A binder for this site must make use of a protein surface dominated by long, flexible, charged side chains, which are well solvated and costly to immobilize. The target is a bacterial protein containing a putative Se/S carrier protein-like domain, and the binder is an antibody Fv.

Target sequence: MNQGVVLFHTTTSALRAEKILQKIGLTVKLIPTPRELSSDCGIALRFQLTDREAVEKGLTEAGVDAEIHIMNSAG

Starting design: VH: EVKLEESGGGLVQPGGSMKLSCAASGFTFSDYAMNWVRQSPEKGLEWVAEIDNFGDPPAIYYAESVKERFTILRDDSKSSVYLQMNSLRAEDTGIYYCSRELFGASPNRFFYLDVWGAGTTVTVSS VL: DIQMTQSPTSLSASVGETVTITCRTSENIDNQLTWYQQKQGKSPQVLVYNTNNLEDGVPSRFSGSGSGTQYSLKINSLQPEDFGTYYCQHLKSVPWTFGGGTKLEIK

Structure prediction before any mutation:
């Protein structure tokens, strides 16, 4: 409900995204890729939906190739 | 044996330009983001700029006071980071340090500047 | 930008005394605070990172504490080599601002 997930093609991209987003002050966490999604590397980054615009901007400015998904309340 | 050596400081007139260099040794330079921090008697320590260790181009951040006048660069083949300073002002006077950035682990990741050079002095005076 | 207010600005103390230096932040920094020591004519040296982790080689008489917006560096049983200037820095988000410093002088 309150969270989004970023998917990556490589573990290196996931680690870079974590560092970049944390440096601009965002609360993020690397997690195993959720079962309902798939990616090339099995590691995803979880973020708060209120930070979505900052996440998109930060990753785009850093040139990180990533896919952003919204984790809606399953219900 | 981990070492950072700054050079290139000196006296410069307001509006002038100067390029600082920082040579690294004793560690794998390409594994680390690098920072410039400056110090003056009146303002104390002031973070200036940061350049990430990967990406093309790498992520770069500047203090607002130097944005659009200073350019941070790195050359991993020379294990070096640089600071190109243009349109210098009296308030840019100070000792400029380069420093190595850690992005530590466990349980929460965090940054800190673990290795500092000895600094190079920049004096902007008419 | 996160403002850093460090106190006291200066402090006189005798060898053997215990002193505490404080750093207040304008917003929560989630314990992402580092303390540095700077001796006259030298560059800053890390003492304590992420609030309470002692850098390798730093004597155990130094300790850090705090959370949220209030942080402290404590120096037990001051030694002659402890006199100098101390700075805090937050590393929550760029710009990574420093406190104004605390000059610790021998009495």
């Amino acid at each position: 409900m309150n969270q989004g997930v970023v998917l990556f093609h490589t573990t290196t991209s996931a680690l870079r995204a974590e560092k970049i987003l944390q440096k601009i002050g965002l609360t993020v966490k690397l997690i195993p890729t959720p079962r309902e999604l798939s990616s090339d590397c099995g590691i995803a980054l979880r973020f708060q939906l209120t930070d979505r615009e900052a996440v998109e901007k930060g990753l785009t400015e850093a040139g990180v190739d990533a896919e952003i998904h919204i984790m809606n309340s399953a219900g | 044996e981990v070492k950072l050596e700054e050079s290139g400081g000196g006296l410069v007139q307001p509006g002038g330009s100067m390029k600082l260099s920082c040579a690294a040794s004793g560690f794998t330079f390409s594994d680390y983001a690098m920072n410039w921090v400056r110090q003056s008697p009146e303002k104390g320590l002031e973070w200036v700029a940061e350049i990430d260790n990967f990406g093309d181009p790498p992520a770069i951040y500047y203090a607002e006071s130097v944005k659009e006048r200073f350019t941070i660069l790195r050359d991993d083949s020379k294990s070096s980071v640089y600071l190109q300073m243009n349109s210098l002002r009296a308030e840019d006077t100070g000792i400029y340090y380069c420093s190595r950035e850690l992005f530590g682990a466990s349980p929460n990741r965090f940054f800190y500047l673990d290795v500092w050079g000895a600094g190079t002095t920049v004096t902007v005076s008419s | 930008d996160i403002q850093m207010t460090q106190s006291p600005t200066s402090l006189s103390a005798s060898v053997g005394e215990t002193v505490t230096i404080t750093c207040r932040t304008s917003e929560n920094i989630d314990n992402q605070l580092t303390w540095y020591q700077q001796k006259q004519g030298k560059s800053p040296q890390v003492l304590v990172y992420n609030t309470n982790n002692l850098e390798d080689g730093v004597p155990s008489r130094f300790s850090g504490s705090g959370s949220g917006t209030q942080y402290s560096l404590k120096i037990n049983s001051l030694q002659p080599e402890d006199f100098g200037t101390y700075y805090c820095q937050h590393l929550k988000s760029v710009p990574w601002t420093f406190g104004g410093g605390t000059k610790l002088e021998i009495k």

Numbering is sequential along each chain. Binder residues carry the prefix VH or VL, and unprefixed residues belong to the target. All structures and binding outcomes are computed, and none has experimental support.

The site centres on a helix running through Arg16, Glu18, Lys19, Ile20, Gln22, Lys23 and Ile24. Initially, Lys23 forms salt bridges with VH Glu50 and VH Glu101, lies against VH Tyr61, VH Phe111 and VL Trp96, and hydrogen-bonds backbone to backbone with VL Val94. Lys19 pairs with VH Asp52 and VH Glu101. Each candidate is made from, and compared with, the best design so far, called the incumbent.

## Candidate 1: VH 50, 53 and 109

Tryptophan in place of VH Glu50, tyrosine in place of VH Asn53 and lysine in place of VH Arg109 together make the predicted interaction much weaker. No reliable pose emerges. The original residues bond to Lys23, Lys19 and Glu18, respectively, so disrupted polar pairing is plausible, but no single substitution can be blamed.

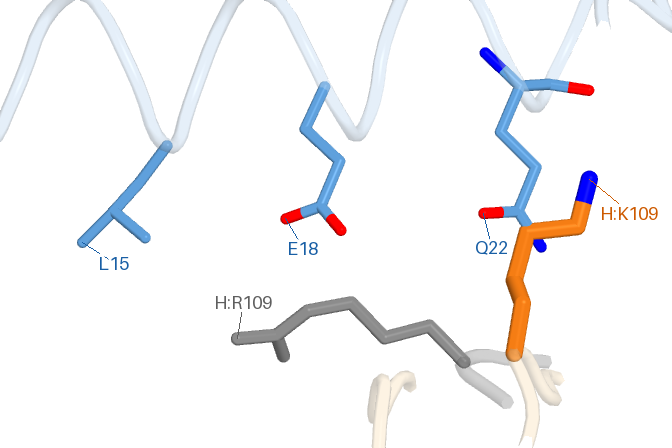
Lysine in place of VH Arg109, laid onto the incumbent's pose near Leu15, Glu18 and Gln22, with the old side chain gray, the new orange and the target blue. These views use one predicted model apiece and draw its polar contacts as dashes; only those that persist from model to model count as bonds in the text.

## Candidate 2: VH 103

Tryptophan in place of VH Phe103 gives a roughly equivalent predicted binder. In CDR-H3, phenylalanine rests on Glu18, Lys19 and Gln22, whereas the indole rests on Leu15 and Lys19 and hydrogen-bonds to Gln22. VH Arg109 loses its backbone bond to Gln22 while other contacts form, so gains and losses may cancel.

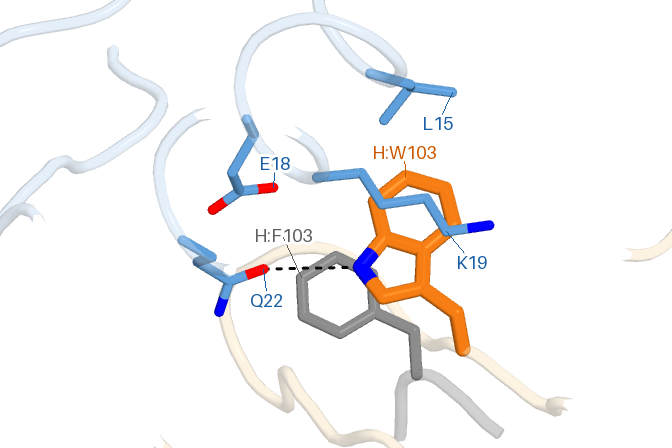
Tryptophan in place of VH Phe103, with Leu15, Glu18, Lys19 and Gln22.

## Candidate 3: VH 111

With tryptophan in place of VH Phe111, the binder is expected to engage the target less tightly than the incumbent. This CDR-H3 ring keeps Lys19 and Lys23 but loses Gln22, as do VH Phe103 and the backbone bond from VH Arg109. Despite gains in CDR-H2, the larger ring seems to unsettle its neighbours.

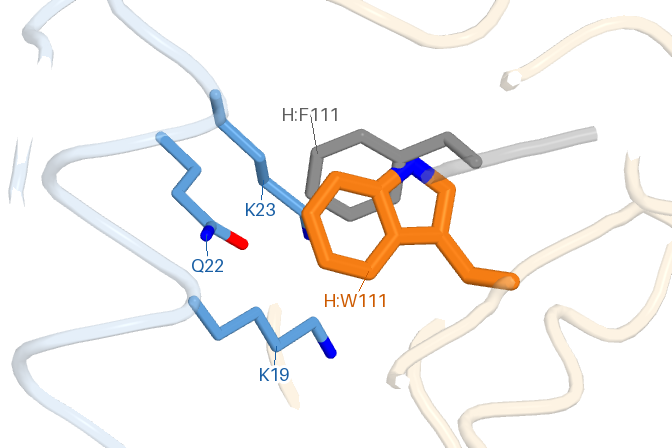
Tryptophan in place of VH Phe111, with Lys19, Gln22 and Lys23.

## Candidate 4: VH 103

Tyrosine in place of VH Phe103 makes the predicted interaction neither appreciably stronger nor weaker. The ring's packing narrows to Lys19, while VH Ser106 bonds to Glu18 and VH Arg109 settles against Gln22. The added hydroxyl finds no target partner.

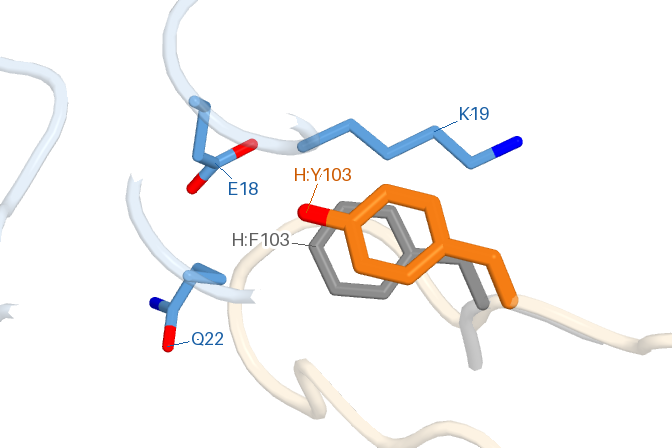
Tyrosine in place of VH Phe103, with Glu18, Lys19 and Gln22.

## Candidate 5: VL 92

Tyrosine in place of VL Lys92 yields a far poorer predicted binder. The CDR-L3 lysine only grazes Gln22, Lys23 and Gly25, yet its replacement leaves no dependable pose. Such marginal contacts do not explain the loss.

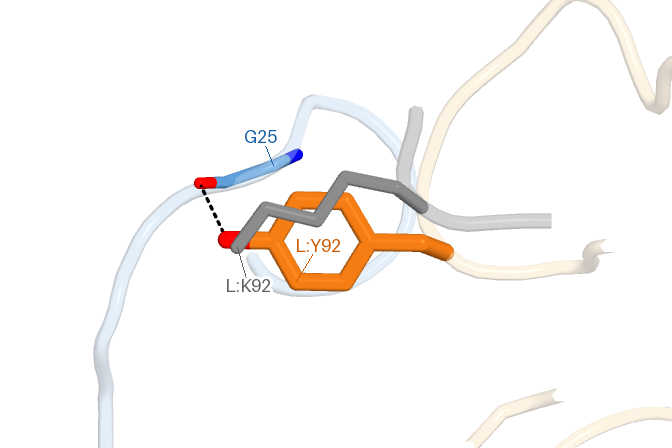
Tyrosine in place of VL Lys92, near Gly25.

## Candidate 6: VH 55, 101 and 109

Bearing glutamate in place of VH Gly55, tryptophan in place of VH Glu101 and leucine in place of VH Arg109, the binder is modelled to engage far less tightly. Its placement is uncertain. The glycine merely brushes Arg16, but the other substitutions remove the charges that pair with Lys19, Lys23 and Glu18, a likely contributor to the loss.

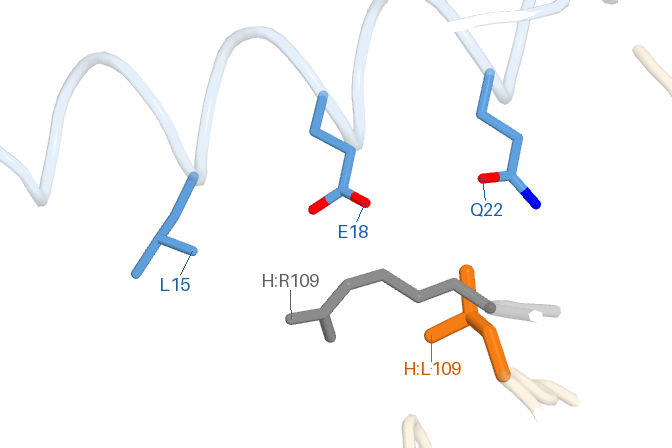
Leucine in place of VH Arg109, laid onto the incumbent's pose near Leu15, Glu18 and Gln22.

## Candidate 7: VH 111 and VL 92

Tyrosine in place of both VH Phe111 and VL Lys92 makes the predicted interaction much weaker. No convincing pose shows what becomes of the ring's packing on Lys19, Gln22 and Lys23. Because the VL substitution is similarly damaging alone, the result says little about VH Tyr111.

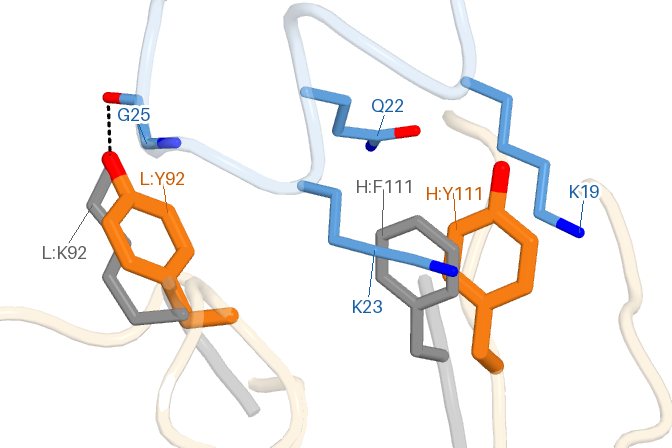
Tyrosine in place of VH Phe111 and VL Lys92, with Lys19, Gln22, Lys23 and Gly25.

## Candidate 8: VH 109 and 111

Leucine in place of VH Arg109 and serine in place of VH Phe111 produce a far poorer predicted binder. The complex has no well-defined pose. Leucine cannot pair with Glu18, and serine cannot cover the lysines' aliphatic stems as a ring does; either change could be responsible.

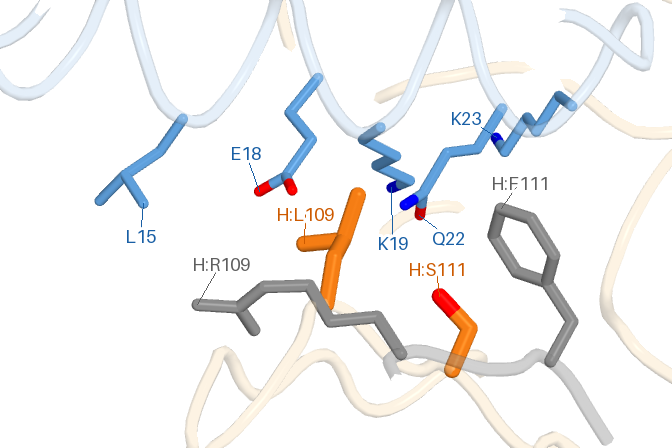
Leucine in place of VH Arg109 and serine in place of VH Phe111, with Glu18, Lys19, Gln22 and Lys23.

## Candidate 9: VH 109

With asparagine in place of VH Arg109, the binder is predicted to engage more tightly and becomes the incumbent. The salt bridge to Glu18 gives way to hydrogen bonds with Glu18 and Gln22, and the backbone bond to Gln22 persists. Elsewhere, VH Asp52 reaches Lys23, VH Phe54 meets Ile20 and VH Ser106 bonds to Glu18, although VH Phe103 leaves Gln22. A short amide may fit this polar patch at less conformational cost than arginine.

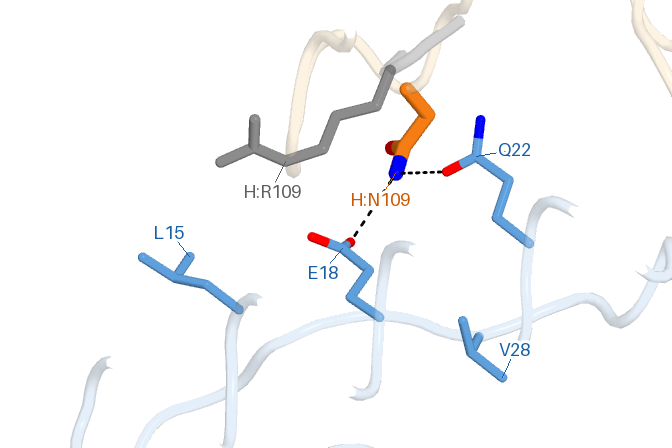
Asparagine in place of VH Arg109, with Leu15, Glu18, Gln22 and Val28.

## Candidate 10: VH 54, 57 and 111

Aspartate in place of VH Phe54, lysine in place of VH Pro57 and tyrosine in place of VH Phe111 make the predicted interaction stronger, and all are carried forward. In CDR-H2, packing on Arg16 and Ile20 gives way to an aspartate that both touches and salt-bridges Arg16. VH Lys57 adds a backbone hydrogen bond to Arg16, where proline had no steady contact.

The pose shifts. VH Tyr111 packs only on Lys23, VH Asp52 releases Lys23, and VH Asn53 and VH Glu101 release Lys19. Better complementarity to Arg16 may outweigh these losses, though the credit cannot be divided here.

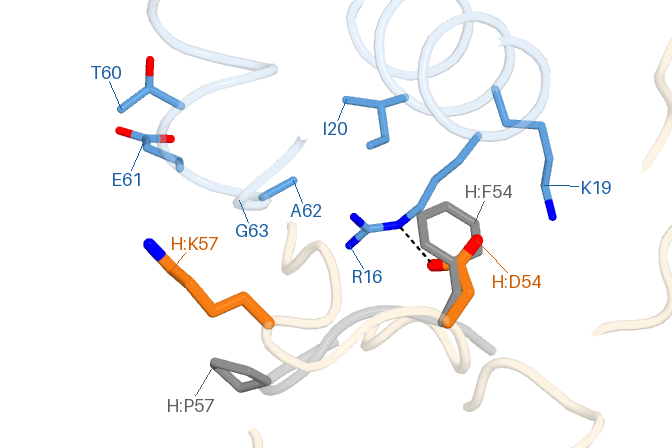
Aspartate in place of VH Phe54 and lysine in place of VH Pro57, with Arg16, Lys19, Ile20 and Ala62.

## Candidate 11: VH 50 and VL 93

Aspartate in place of VH Glu50 and tyrosine in place of VL Ser93 give a better predicted binder, the new incumbent. The shorter acid keeps the Lys23 salt bridge without packing against it. Where serine only skims the end of the helix, tyrosine lies on Gly25, whose lack of a side chain lets a ring approach the backbone. Either substitution could supply the gain.

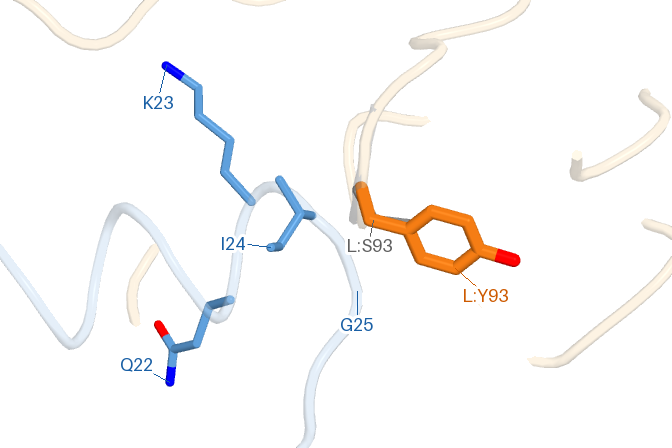
Tyrosine in place of VL Ser93, with Gln22, Lys23, Ile24 and Gly25.

## Candidate 12: VH 111

With phenylalanine in place of VH Tyr111, the binder is expected to engage less tightly. Packing nevertheless spreads from Lys23 to Lys19 and Gln22, and VH Asn53 regains its bond to Lys19. This reversion supports tyrosine in the present background, although the contacts do not reveal why.

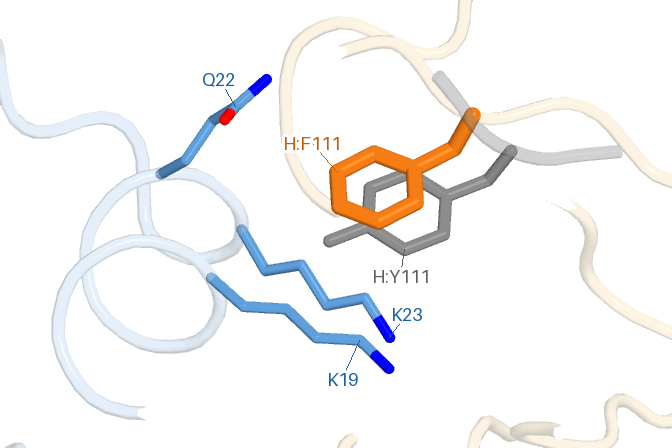
Phenylalanine in place of VH Tyr111, with Lys19, Gln22 and Lys23.

## Candidate 13: VH 50, 103 and 113

Glutamate in place of VH Asp50, tryptophan in place of VH Phe103 and phenylalanine in place of VH Leu113 make the predicted interaction much weaker. The acid still pairs with Lys23, the ring at VH 103 still meets Lys19, and VH 113 still lacks steady target contact. VH Ala59 leaves Ile20 while other contacts appear, which hardly accounts for so large a decline.

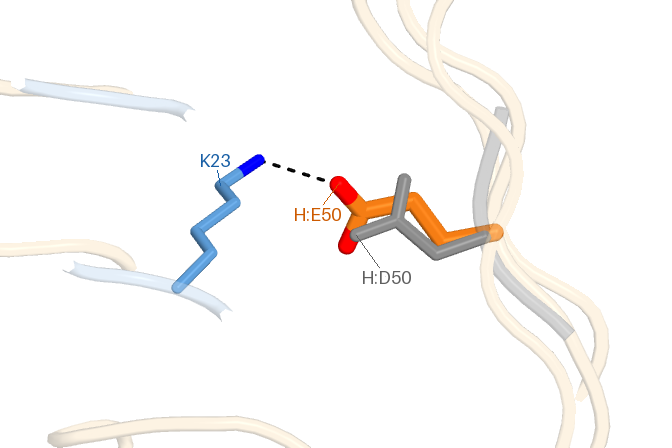
Glutamate in place of VH Asp50, with Lys23.

## Candidate 14: VH 103 and VL 92

Tryptophan in place of VH Phe103 and histidine in place of VL Lys92 yield a poorer predicted binder. Histidine, like lysine, scarcely reaches Gln22, while the indole abandons Lys19 and only brushes Leu15. That lost packing may matter, but this pair cannot establish it.

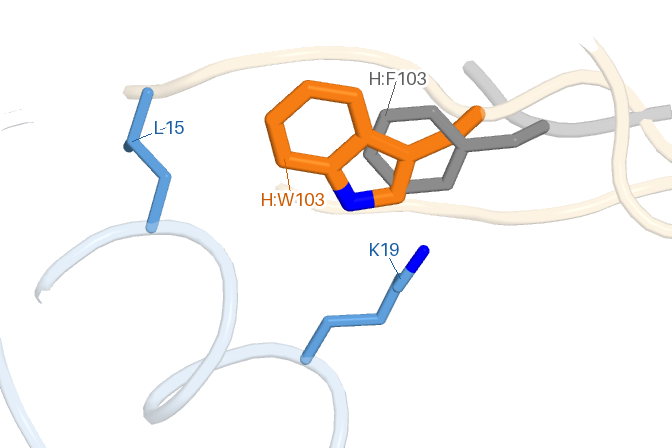
Tryptophan in place of VH Phe103, with Leu15 and Lys19.

## Candidate 15: VH 52, VH 109 and VL 94

Bearing asparagine in place of VH Asp52, leucine in place of VH Asn109 and glutamate in place of VL Val94, the binder is modelled to engage far less tightly. No trustworthy pose results. VH Asp52 has no steady contact to lose, but leucine lacks the amide that bonds to Gln22, and glutamate might disturb the backbone pairing of VL 94 with Lys23.

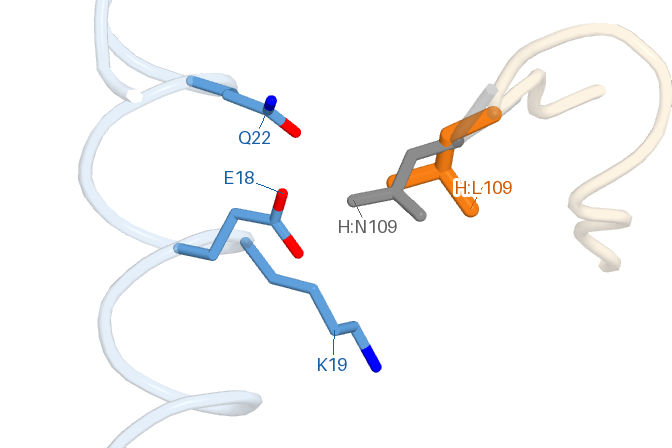
Leucine in place of VH Asn109, laid onto the incumbent's pose near Glu18, Lys19 and Gln22.

## Candidate 16: VH 50, VH 109 and VL 93

Arginine in place of VH Asp50, tyrosine in place of VH Asn109 and histidine in place of VL Tyr93 make the predicted interaction much weaker. The binder's position is unresolved. Arginine would be expected to repel Lys23, but the residues contacting Gln22 and Gly25 also change, so the cause remains open.

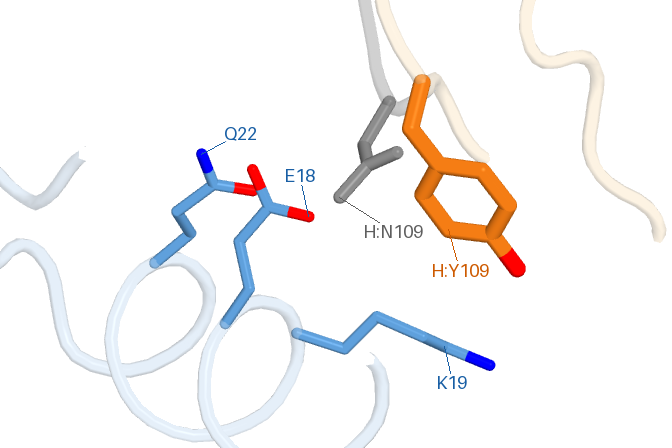
Tyrosine in place of VH Asn109, laid onto the incumbent's pose near Glu18, Lys19 and Gln22.

## Candidate 17: VH 103

Tryptophan in place of VH Phe103, alone, gives a poorer predicted binder. The indole keeps Lys19 and adds Leu15, and VH Asp52 pairs with Lys19, so contacts alone do not explain the decline. The same substitution is neutral in the starting design, where it also bonds to Gln22, suggesting that its effect depends on the surrounding interface.

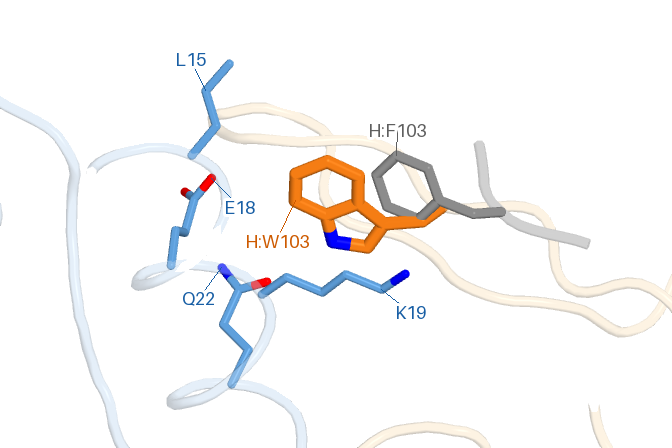
Tryptophan in place of VH Phe103, with Leu15, Glu18, Lys19 and Gln22.

## Candidate 18: VH 103 and 110

With tryptophan in place of VH Phe103 and tyrosine in place of VH Phe110, the binder is predicted to engage less tightly. The indole again spans Leu15 and Lys19, and neither ring at VH 110 steadily meets the target. Salt bridges from VH Asp52 and VH Glu101 to Lys19 appear, yet the outcome resembles that of tryptophan alone.

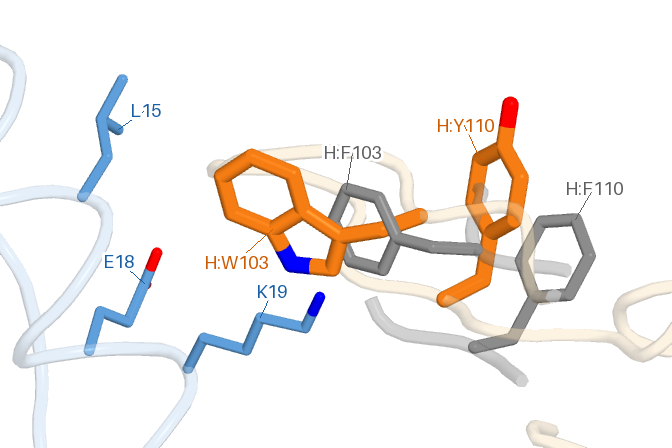
Tryptophan in place of VH Phe103 and tyrosine in place of VH Phe110, with Leu15, Glu18 and Lys19.

## The resulting design and its site

Candidate 11 is the best overall, carrying VH Asp50, VH Asp54, VH Lys57, VH Asn109, VH Tyr111 and VL Tyr93. It is predicted to bind far better than the starting design, with moderate confidence in the modelled interface.

Final design: VH: EVKLEESGGGLVQPGGSMKLSCAASGFTFSDYAMNWVRQSPEKGLEWVADIDNDGDKPAIYYAESVKERFTILRDDSKSSVYLQMNSLRAEDTGIYYCSRELFGASPNNFYYLDVWGAGTTVTVSS VL: DIQMTQSPTSLSASVGETVTITCRTSENIDNQLTWYQQKQGKSPQVLVYNTNNLEDGVPSRFSGSGSGTQYSLKINSLQPEDFGTYYCQHLKYVPWTFGGGTKLEIK

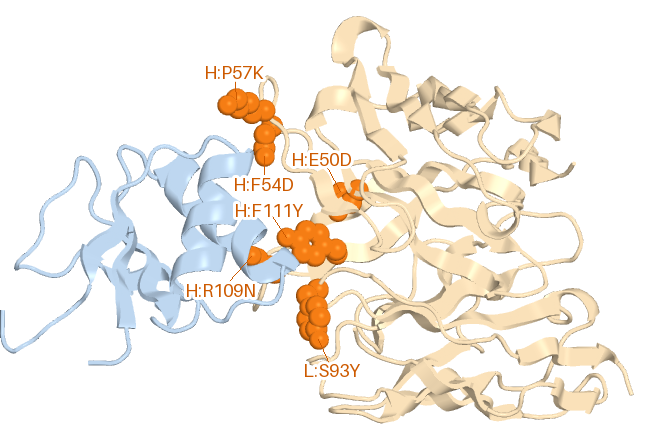
The final complex, with the target pale blue, the binder pale orange and side chains that differ from the start as orange spheres.

The predictions favor an interface built around Lys23, with acids at VH 50 and VH 101 for its charge, aromatics at VH 61, VH 111 and VL 96 for its stem, and VL Val94 bonded to its backbone. On one side, VH Asp54 and VH Lys57 hold Arg16, the lysine also touching Ala62, while VH Ala59 meets Ile20. On the other, VL Tyr93 covers Gly25. These flanking substitutions succeed in groups, whereas single changes directly support a short amide at VH 109, beside Gln22, and tyrosine at VH 111.

The predictions also favor keeping phenylalanine at VH 103, against Lys19, and avoiding tryptophan at VH 103 or VH 111 and tyrosine at VL 92. Removing the acids around Lys23, or putting leucine or tyrosine at VH 109, accompanies large predicted losses, though only in combinations. Added contact with Lys19 does not by itself signal improvement: this site appears to reward well-matched polar groups and moderately sized rings more than extra bulk.